# Interface swaps in a nanobody designed against an archaeal DUF2551 protein

The starting design is a nanobody modelled against a DUF2551 domain-containing protein from Archaea. All structures and binding effects described here are computed, and none has been measured.

Target sequence: MEPLRLRIKRRLEVYLELDIDGIRKFVINILLELKKVTVDMLYREINKKFKVSYSAVASTLGYIHSKLGILHAFKESYKTPTVYSLKEEYVDLIKSALVNKKPISIS

Starting nanobody: QVQLQESGGGLVQPGGSLRLSCAASGTIDDDSALGWYRQAPGKERELVASILGPDDTKYAESVEGRFTISRDNVKNTLYLQMNSLKPEDTAMYYCRDYFRESWGQGTQVTVSS

Backbone model:
């Protein structure tokens, strides 16, 4: 496994491991289902099950994009919202991390 | 590897406050993934609070609203401010750096009348 992919795997696993309230797992599943999302779309989907502020949703998406590095970000123009989509090369890694549900570090 | 050392525990009355510190021998910054755990006698170690990225904090329901996790990137120190302490908060408290896979040795918090 290449170094970048191994780093992404480790960060994704920690991200989900620390998901005390389950919101992070819910978000990642939405990204897998919808393929392309904006902050507005994610906000609406999350708030069907959780009560989360718009700013918290934006921060979550920003973290997944810039720190986990598993999203493409695209703006059609400066007036349109950023559209996020999962990088195809990491979809298998993401699905594997979701199946490996742990609070392993709690023990 | 990074070494972690907790401090600030002690004996306190119910309703009191304590501030725990976790000093790291290496860098703690916005790219760190950090948490506080606690373990009461005869119980499993449980995650109490975590901080990921600049300010993405999460808390166990049992402490939400009473405890605050924070980080000082200049001092390379993680904090846990514990207010409105209850006897049920009595435990050994540990800090963890997830990416460096490090644990502290713990600091005892005892809440009793």
């Amino acid at each position: 496994m290449e170094p970048l992919r191994l780093r992404i795997k480790r960060r994704l696993e920690v991200y989900l491991e620390l998901d005390i309230d389950g919101i992070r797992k819910f978000v990642i599943n939405i990204l897998l289902e919808l393929k392309k999302v904006t902050v507005d779309m994610l906000y609406r989907e999350i708030n069907k099950k959780f009560k989360v502020s718009y700013s918290a949703v934006a921060s979550t998406l920003g973290y997944i994009h810039s720190k986990l590095g598993i999203l493409h970000a695209f703006k059609e123009s400066y007036k349109t919202p950023t559209v996020y989509s999962l990088k195809e090369e990491y979809v298998d890694l993401i699905k594997s991390a979701l199946v490996n549900k742990k609070p392993i570090s709690i023990s | 590897q990074v070494q972690l050392q907790e401090s600030g525990g002690g004996l306190v009355q119910p309703g009191g406050s304590l501030r725990l510190s976790c000093a790291a021998s290496g860098t703690i910054d916005d790219d760190s993934a950090l948490g506080w755990y606690r373990q009461a006698p005869g119980k499993e170690r449980e995650l109490v609070a975590s901080i990921l990225g600049p300010d993405d904090t999460k808390y166990a329901e049992s402490v939400e609203g009473r405890f605050t996790i924070s980080r000082d990137n200049v001092k390379n120190t993680l904090y846990l401010q514990m207010n409105s302490l209850k006897p049920e908060d009595t435990a050994m408290y540990y800090c963890r750096d997830y990416f460096r896979e490090s644990w502290g040795q713990g600091t005892q918090v005892t809440v009793s009348s």

Numbering is sequential along each chain, not by an antibody scheme. The nanobody sits on a helix and the following loop: its Leu47, Ser50, Tyr98 and Phe99 cover a hydrophobic patch formed by target Val14, Leu18 and Ile20, while Leu52 meets target Tyr15 and Tyr63. Binder Asp31, Asp56 and Lys58 form salt bridges with target Arg11, Arg24 and Asp21, respectively.

Each step makes swaps in the parent sequence, the best nanobody so far, and is compared with it. Swapped positions always belong to the binder.

## 1. G53F, D56G, Y98F

In CDR2, Gly53 grazes target Tyr63 and Asp56 pairs with target Arg24. Tyr98, in CDR3, lies against target Val14, Glu17 and Leu18. The variant comes out far behind in the prediction. Phe98 keeps those contacts and adds a backbone hydrogen bond to target Arg10, but Phe53 gains little and Gly56 loses the salt bridge, a plausible cost.

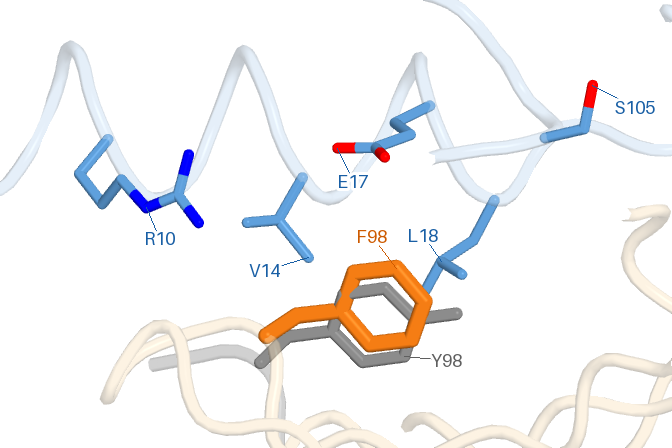
Y98F near target Arg10, Val14, Glu17 and Leu18, with the old side chain gray, the new one orange and target residues blue. The close-ups each come from a single predicted structure, whose polar contacts are dashed; the text goes by what most predictions agree on, which may be fewer bonds.

## 2. D31E, S50N, K58H

Asp31 in CDR1 pairs with target Arg11, and Ser50 in CDR2 touches target Leu18. Lys58 lies along target Ile20, Asp21 and Arg24. This combination is predicted to be severely damaging. No reliable binding mode emerges, so no contacts are available to identify the cause.

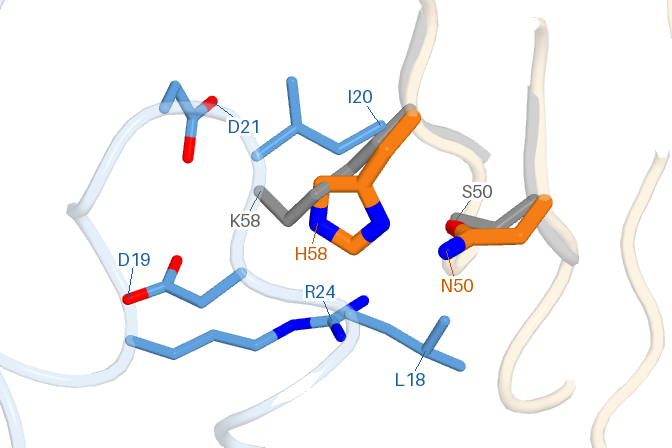
K58H and S50N overlaid on the parent's pose, near target Leu18, Ile20, Asp21 and Arg24.

## 3. S50F, Y98F

Both Ser50 and Tyr98 rest on target Leu18, with Tyr98 also reaching Val14 and Glu17. The pair underperforms in silico. Phe50 spreads onto target Ile20 and Arg24, while binder Lys58 loses its salt bridge, suggesting that the ring crowds its neighbour. Phe98 no longer touches target Glu17.

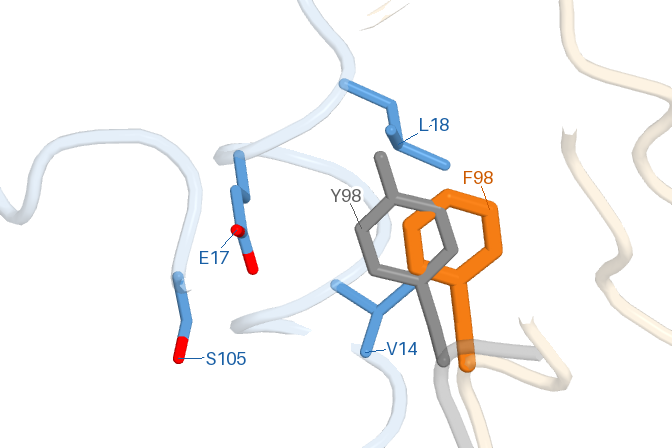
Y98F beside target Val14, Glu17 and Leu18.

## 4. D56Q, K58S

Asp56 pairs with target Arg24. Lys58 pairs with target Asp21, but also brings its positive charge close to Arg24. The variant comes out ahead in the prediction and becomes the parent sequence.

Gln56 hydrogen-bonds to target Thr60 and, through its backbone, to Arg24, and leans on Tyr63. Ser58 bonds to the target backbone at Ile20 and Asp21. Binder Ser50 and Asp55 gain hydrogen bonds to the target's Leu18 backbone and Ser59, respectively. This network, with relief of the charge repulsion, may outweigh the two lost salt bridges.

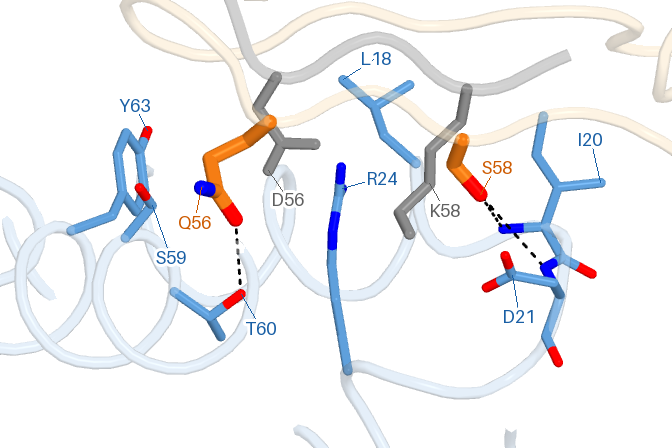
K58S and D56Q among target Ile20, Asp21, Arg24, Thr60 and Tyr63.

## 5. D31W, S50I

Asp31 now pairs with target Lys67, and Ser50 bonds to the backbone of target Leu18. The prediction puts this variant far behind, without a dependable pose. Neither replacement can reproduce the old polar interaction, which may be the reason.

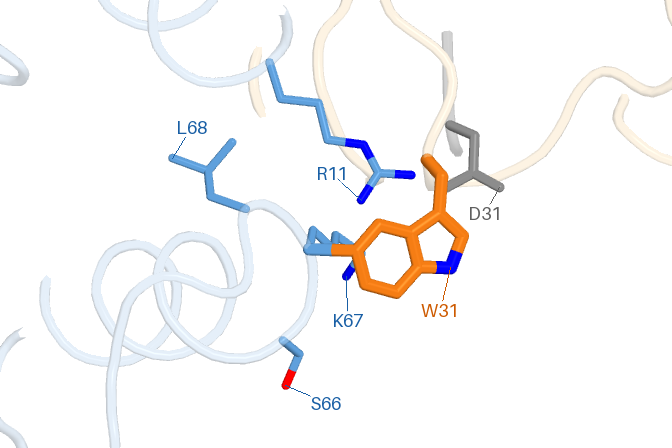
D31W near target Arg11, Lys67 and Leu68.

## 6. S50Y, Y98E

Ser50 and Tyr98 both contact target Leu18, and the Tyr98 backbone bonds to target Arg10. These swaps are predicted to be highly damaging. The nanobody adopts a different pose, with Tyr50 bonding to target Glu45 and Glu98 pairing with target Arg44. The original site probably accommodates neither added bulk at 50 nor an acid beside target Glu17.

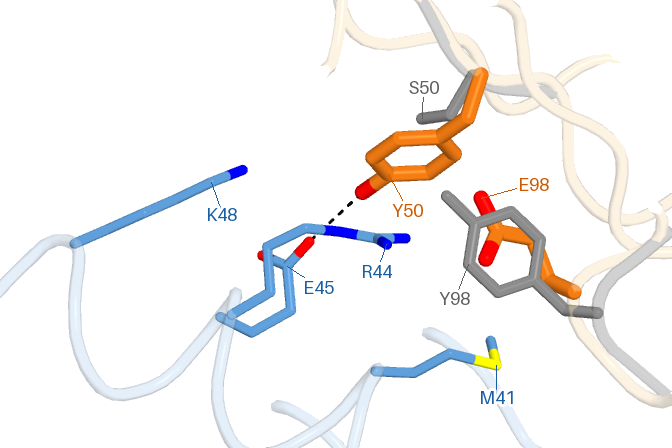
Y98E and S50Y near target Met41, Arg44 and Glu45, with the parent overlaid on the variant's pose.

## 7. S50F, T57Y

Ser50 holds the target Leu18 backbone, whereas Thr57 only brushes target Arg24. In silico, the variant underperforms. Phe50 contacts target Leu18 and Arg24 without that hydrogen bond, and Tyr57 finds no lasting partner. Binder Gln56 and Ser58 each lose a hydrogen bond, again suggesting crowding by Phe50.

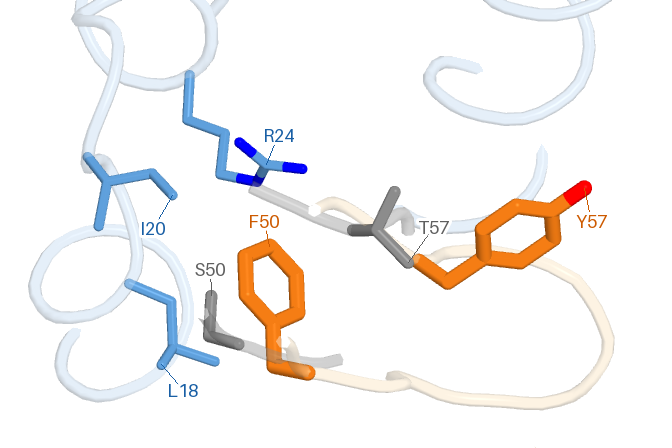
S50F and T57Y near target Leu18, Ile20 and Arg24.

## 8. L52W, Q56Y

Leu52 nestles against target Tyr15, Leu18 and Tyr63, while Gln56 links target Arg24, Thr60 and Tyr63. The result falls far behind in the prediction. Trp52 reaches toward target Arg11 and Leu68, and Tyr56 bonds to target Tyr15. However, binder Ser50, Asp55 and Ser58 all lose hydrogen bonds, so the larger rings may displace CDR2.

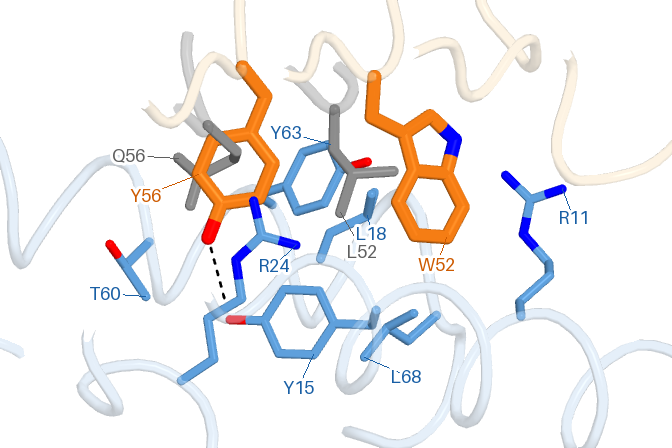
L52W and Q56Y among target Arg11, Tyr15, Arg24, Tyr63 and Leu68.

## 9. P54L, Q56D, S58K

Pro54 has no persistent target contact. Gln56 and Ser58, which bond around target Arg24 and Ile20, revert to their starting identities. The changes are predicted to be tolerated, leaving the variant about level, and the parent sequence stays. The original salt bridges return, and Leu54 makes no steady contact. Either Leu54 compensates indirectly or the advantage of Gln56 and Ser58 is less firm than step 4 suggests.

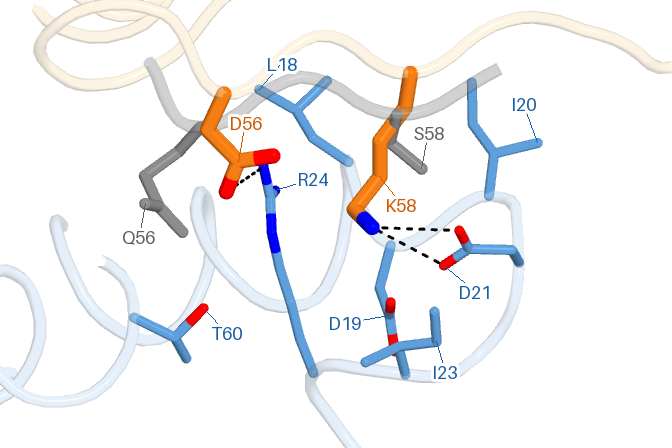
S58K and Q56D beside target Ile20, Asp21, Arg24 and Thr60.

## 10. S50K, L52F, Y59W

Ser50 and Leu52 share target Leu18, and binder Tyr59 skims target Ile20 and Asp21. This trio underperforms badly in silico and yields no credible pose. All three side chains grow, and Lys50 would place positive charge near target Arg24, so crowding or repulsion could be responsible.

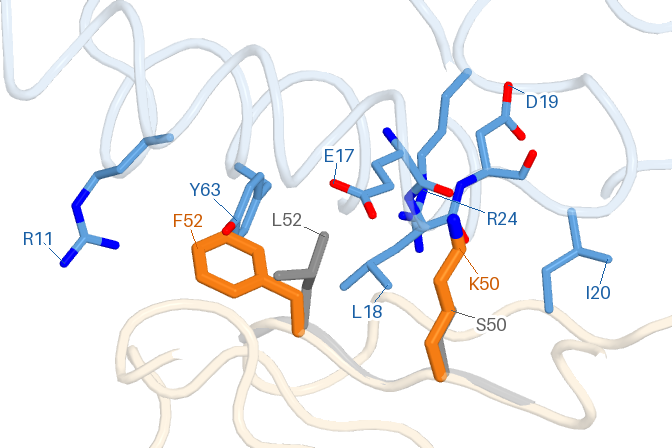
L52F and S50K overlaid on the parent's pose, near target Leu18, Ile20, Arg24 and Tyr63.

## 11. L52Y, F99K

Leu52 touches target Tyr15, Leu18 and Tyr63, while Phe99 in CDR3 covers target Arg10, Arg11 and Val14. The variant comes out behind in the prediction. Tyr52 trades target Tyr63 for Val14, binder Gln56 loses its bond to target Thr60, and Lys99 disengages. A lysine is probably a poor substitute for a ring beside two arginines.

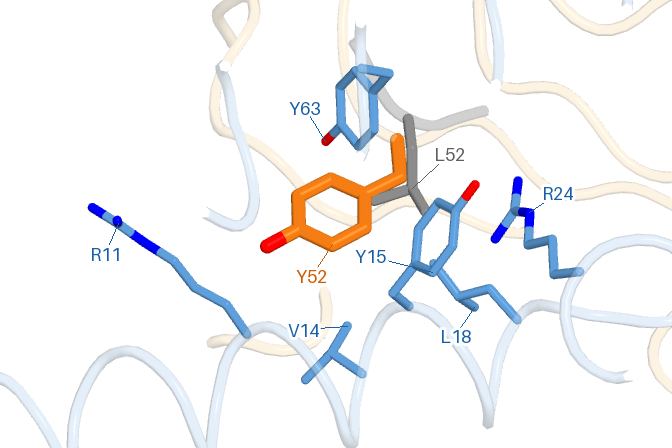
L52Y near target Val14, Tyr15, Leu18 and Tyr63.

## 12. L34F, Y98W

Leu34 in CDR1 makes only glancing contact with target Leu18, and Tyr98 spans target Val14, Glu17 and Leu18. The pair performs about the same in silico and is not retained. Trp98 reaches target Ile104 but leaves Val14, Phe34 has no steady contact, and binder Arg96 loses a salt bridge with target Glu17. Gains and losses may cancel.

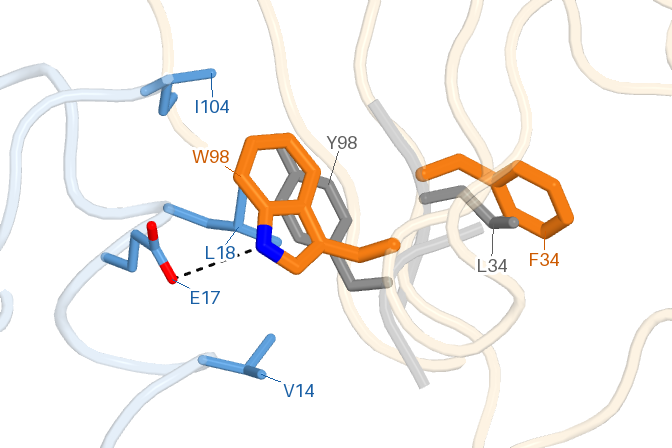
Y98W and L34F near target Val14, Glu17, Leu18 and Ile104.

## 13. P54L, Y98W

Pro54 has no lasting partner, while Tyr98 covers the target's Val14, Glu17 and Leu18. Together the swaps are predicted to be advantageous, and both enter the parent sequence. Trp98 keeps all three contacts and hydrogen-bonds to target Glu17, as its indole NH allows, and binder Asp31 regains target Arg11. Leu54 still makes no steady contact. Neither swap is tested alone, so the credit cannot be divided.

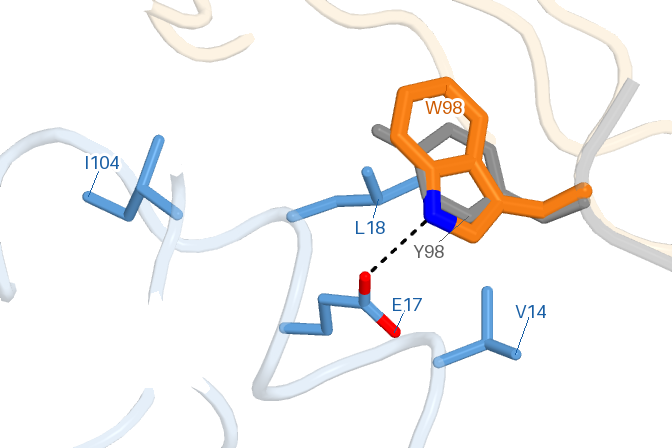
Y98W beside target Val14, Glu17, Leu18 and Ile104.

## 14. S50G, F99H

Ser50 bonds to the target Leu18 backbone, and Phe99 lies across target Arg10, Arg11 and Val14. Here the prediction is far behind the parent sequence. Gly50 merely grazes target Ile20, His99 disengages, and binder Asp31 and Arg96 each lose a salt bridge. Losing contact at both positions probably loosens the fit.

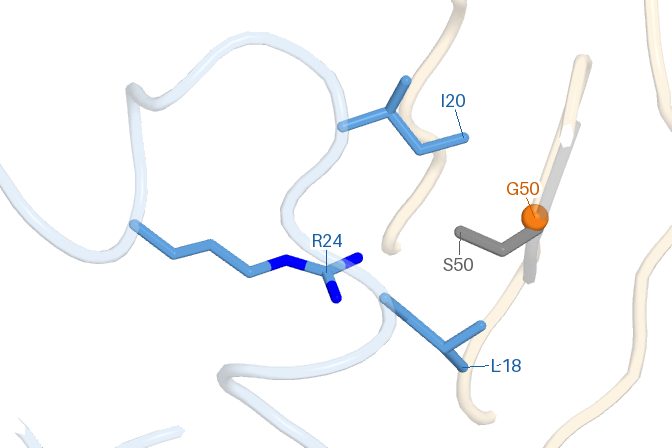
S50G near target Leu18, Ile20 and Arg24.

## 15. S58Y, W98R

Ser58 bonds to the target backbone at Ile20 and Asp21, while Trp98 covers target Val14, Glu17 and Leu18. The swaps are predicted to be very damaging, and no convincing pose forms. Tyrosine may be too bulky against the loop, and arginine may suit the hydrophobic patch poorly.

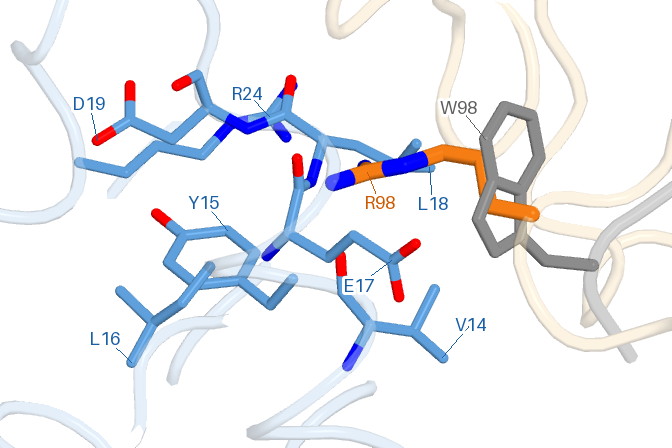
W98R overlaid on the parent's pose, near target Val14, Glu17 and Leu18.

## 16. S50N, F99Y, R100Y

Ser50 holds target Leu18, Phe99 rests on target Arg10, Arg11 and Val14, and Arg100 has no steady contact. The variant outperforms in silico and becomes the parent sequence.

Asn50 preserves the bond to the target Leu18 backbone and adds one to Arg24, consistent with an amide both donating and accepting. Tyr99 stays on target Arg11 and Val14, while Tyr100 remains unengaged. Binder Asp31 exchanges target Lys67 for Arg7. Removing Arg100 may also help near this basic helix, but no swap is isolated. The outcome of step 2 evidently does not rule out Asn50.

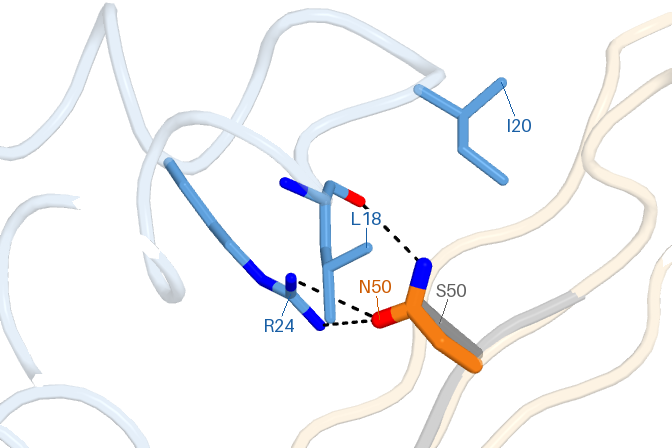
S50N beside target Leu18, Ile20 and Arg24.

## 17. L52D, Y59N

Leu52 now sits against target Tyr15, Arg24 and Tyr63, and binder Tyr59 lightly touches target Ile20 and Asp21. The variant lands far behind in the prediction, with no trustworthy pose. Placing a carboxylate between two aromatic rings is a likely penalty, although Asn59 may contribute.

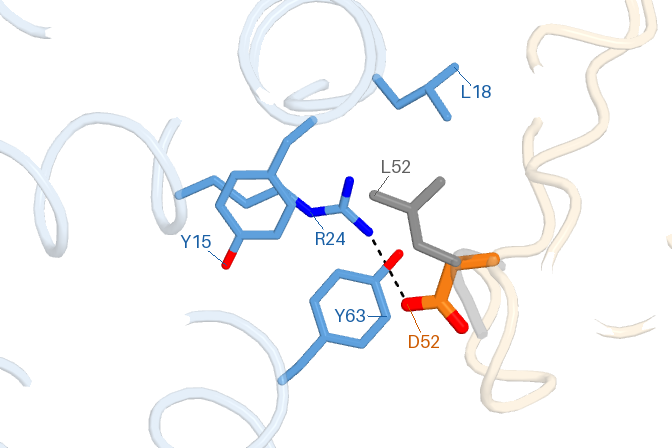
L52D near target Tyr15, Leu18, Arg24 and Tyr63.

## 18. Q56F, W98Y

Gln56 bonds to target Arg24, Ser59 and Thr60, while Trp98 contacts target Arg10 and Leu18. This pair underperforms greatly in silico and produces no reliable pose. Since earlier parents accommodate Tyr98, suspicion falls on Phe56, whose side chain cannot form the glutamine's hydrogen bonds.

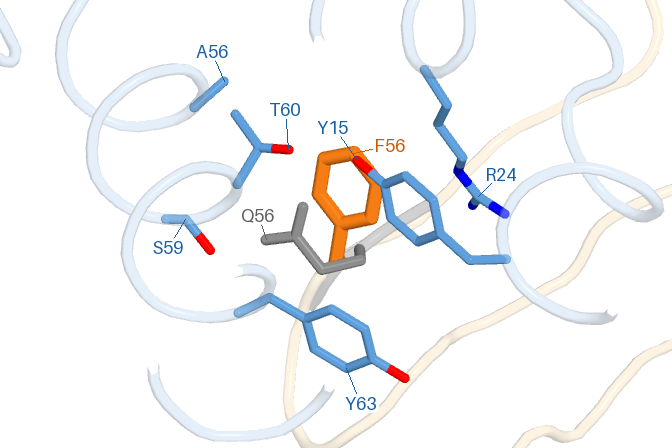
Q56F near target Arg24, Ser59, Thr60 and Tyr63.

## The final design and what the target favors

The best design comes from step 16 and is far ahead of the start in the prediction, with a confidently modelled interface. It carries S50N, P54L, D56Q, K58S, Y98W, F99Y and R100Y.

Final nanobody: QVQLQESGGGLVQPGGSLRLSCAASGTIDDDSALGWYRQAPGKERELVANILGLDQTSYAESVEGRFTISRDNVKNTLYLQMNSLKPEDTAMYYCRDWYYESWGQGTQVTVSS

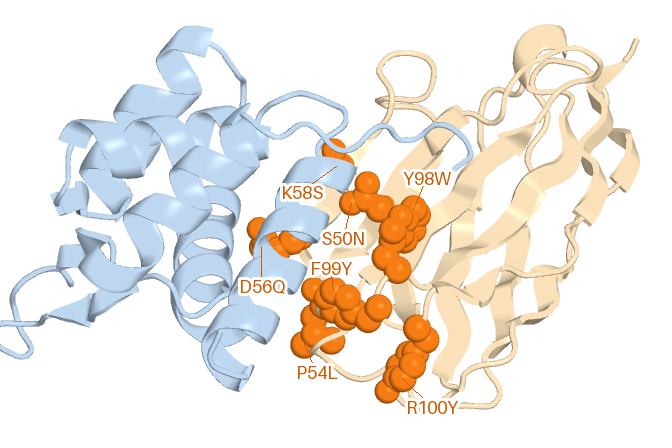
The final complex, with the target pale blue, the binder pale orange and side chains that differ from the start as orange spheres.

The predictions favor a hydrophobic centre with a polar rim. Binder Leu47, Trp98 and Tyr99 cover target Val14, Leu18 and Ile20, with large aromatics preferred at 98 and 99. Leucine at 52 fits against target Tyr15 and Tyr63. Framework Tyr37 and Arg45 extend the contact to target Ile104 and Ile106.

In CDR2, the predictions favor compact polar side chains: Asn or Ser at 50 and Ser at 58 for the backbone of target Leu18 and Ile20, and Gln at 56 with Asp55 for target Ser59 and Thr60. The charged Asp56 and Lys58 pair remains a workable alternative. Binder Asp30, Asp31 and Glu101 complement target Lys67, Arg7, Arg11 and Arg10.

Although every step changes several residues, the predicted patterns argue against bulky side chains at binder positions 50 and 58, aromatics at 52 and 56, glycine at 50 or 56, and charge at 52, 98 or 99. Added bulk appears to be a poor trade when it costs CDR2 its hydrogen bonds.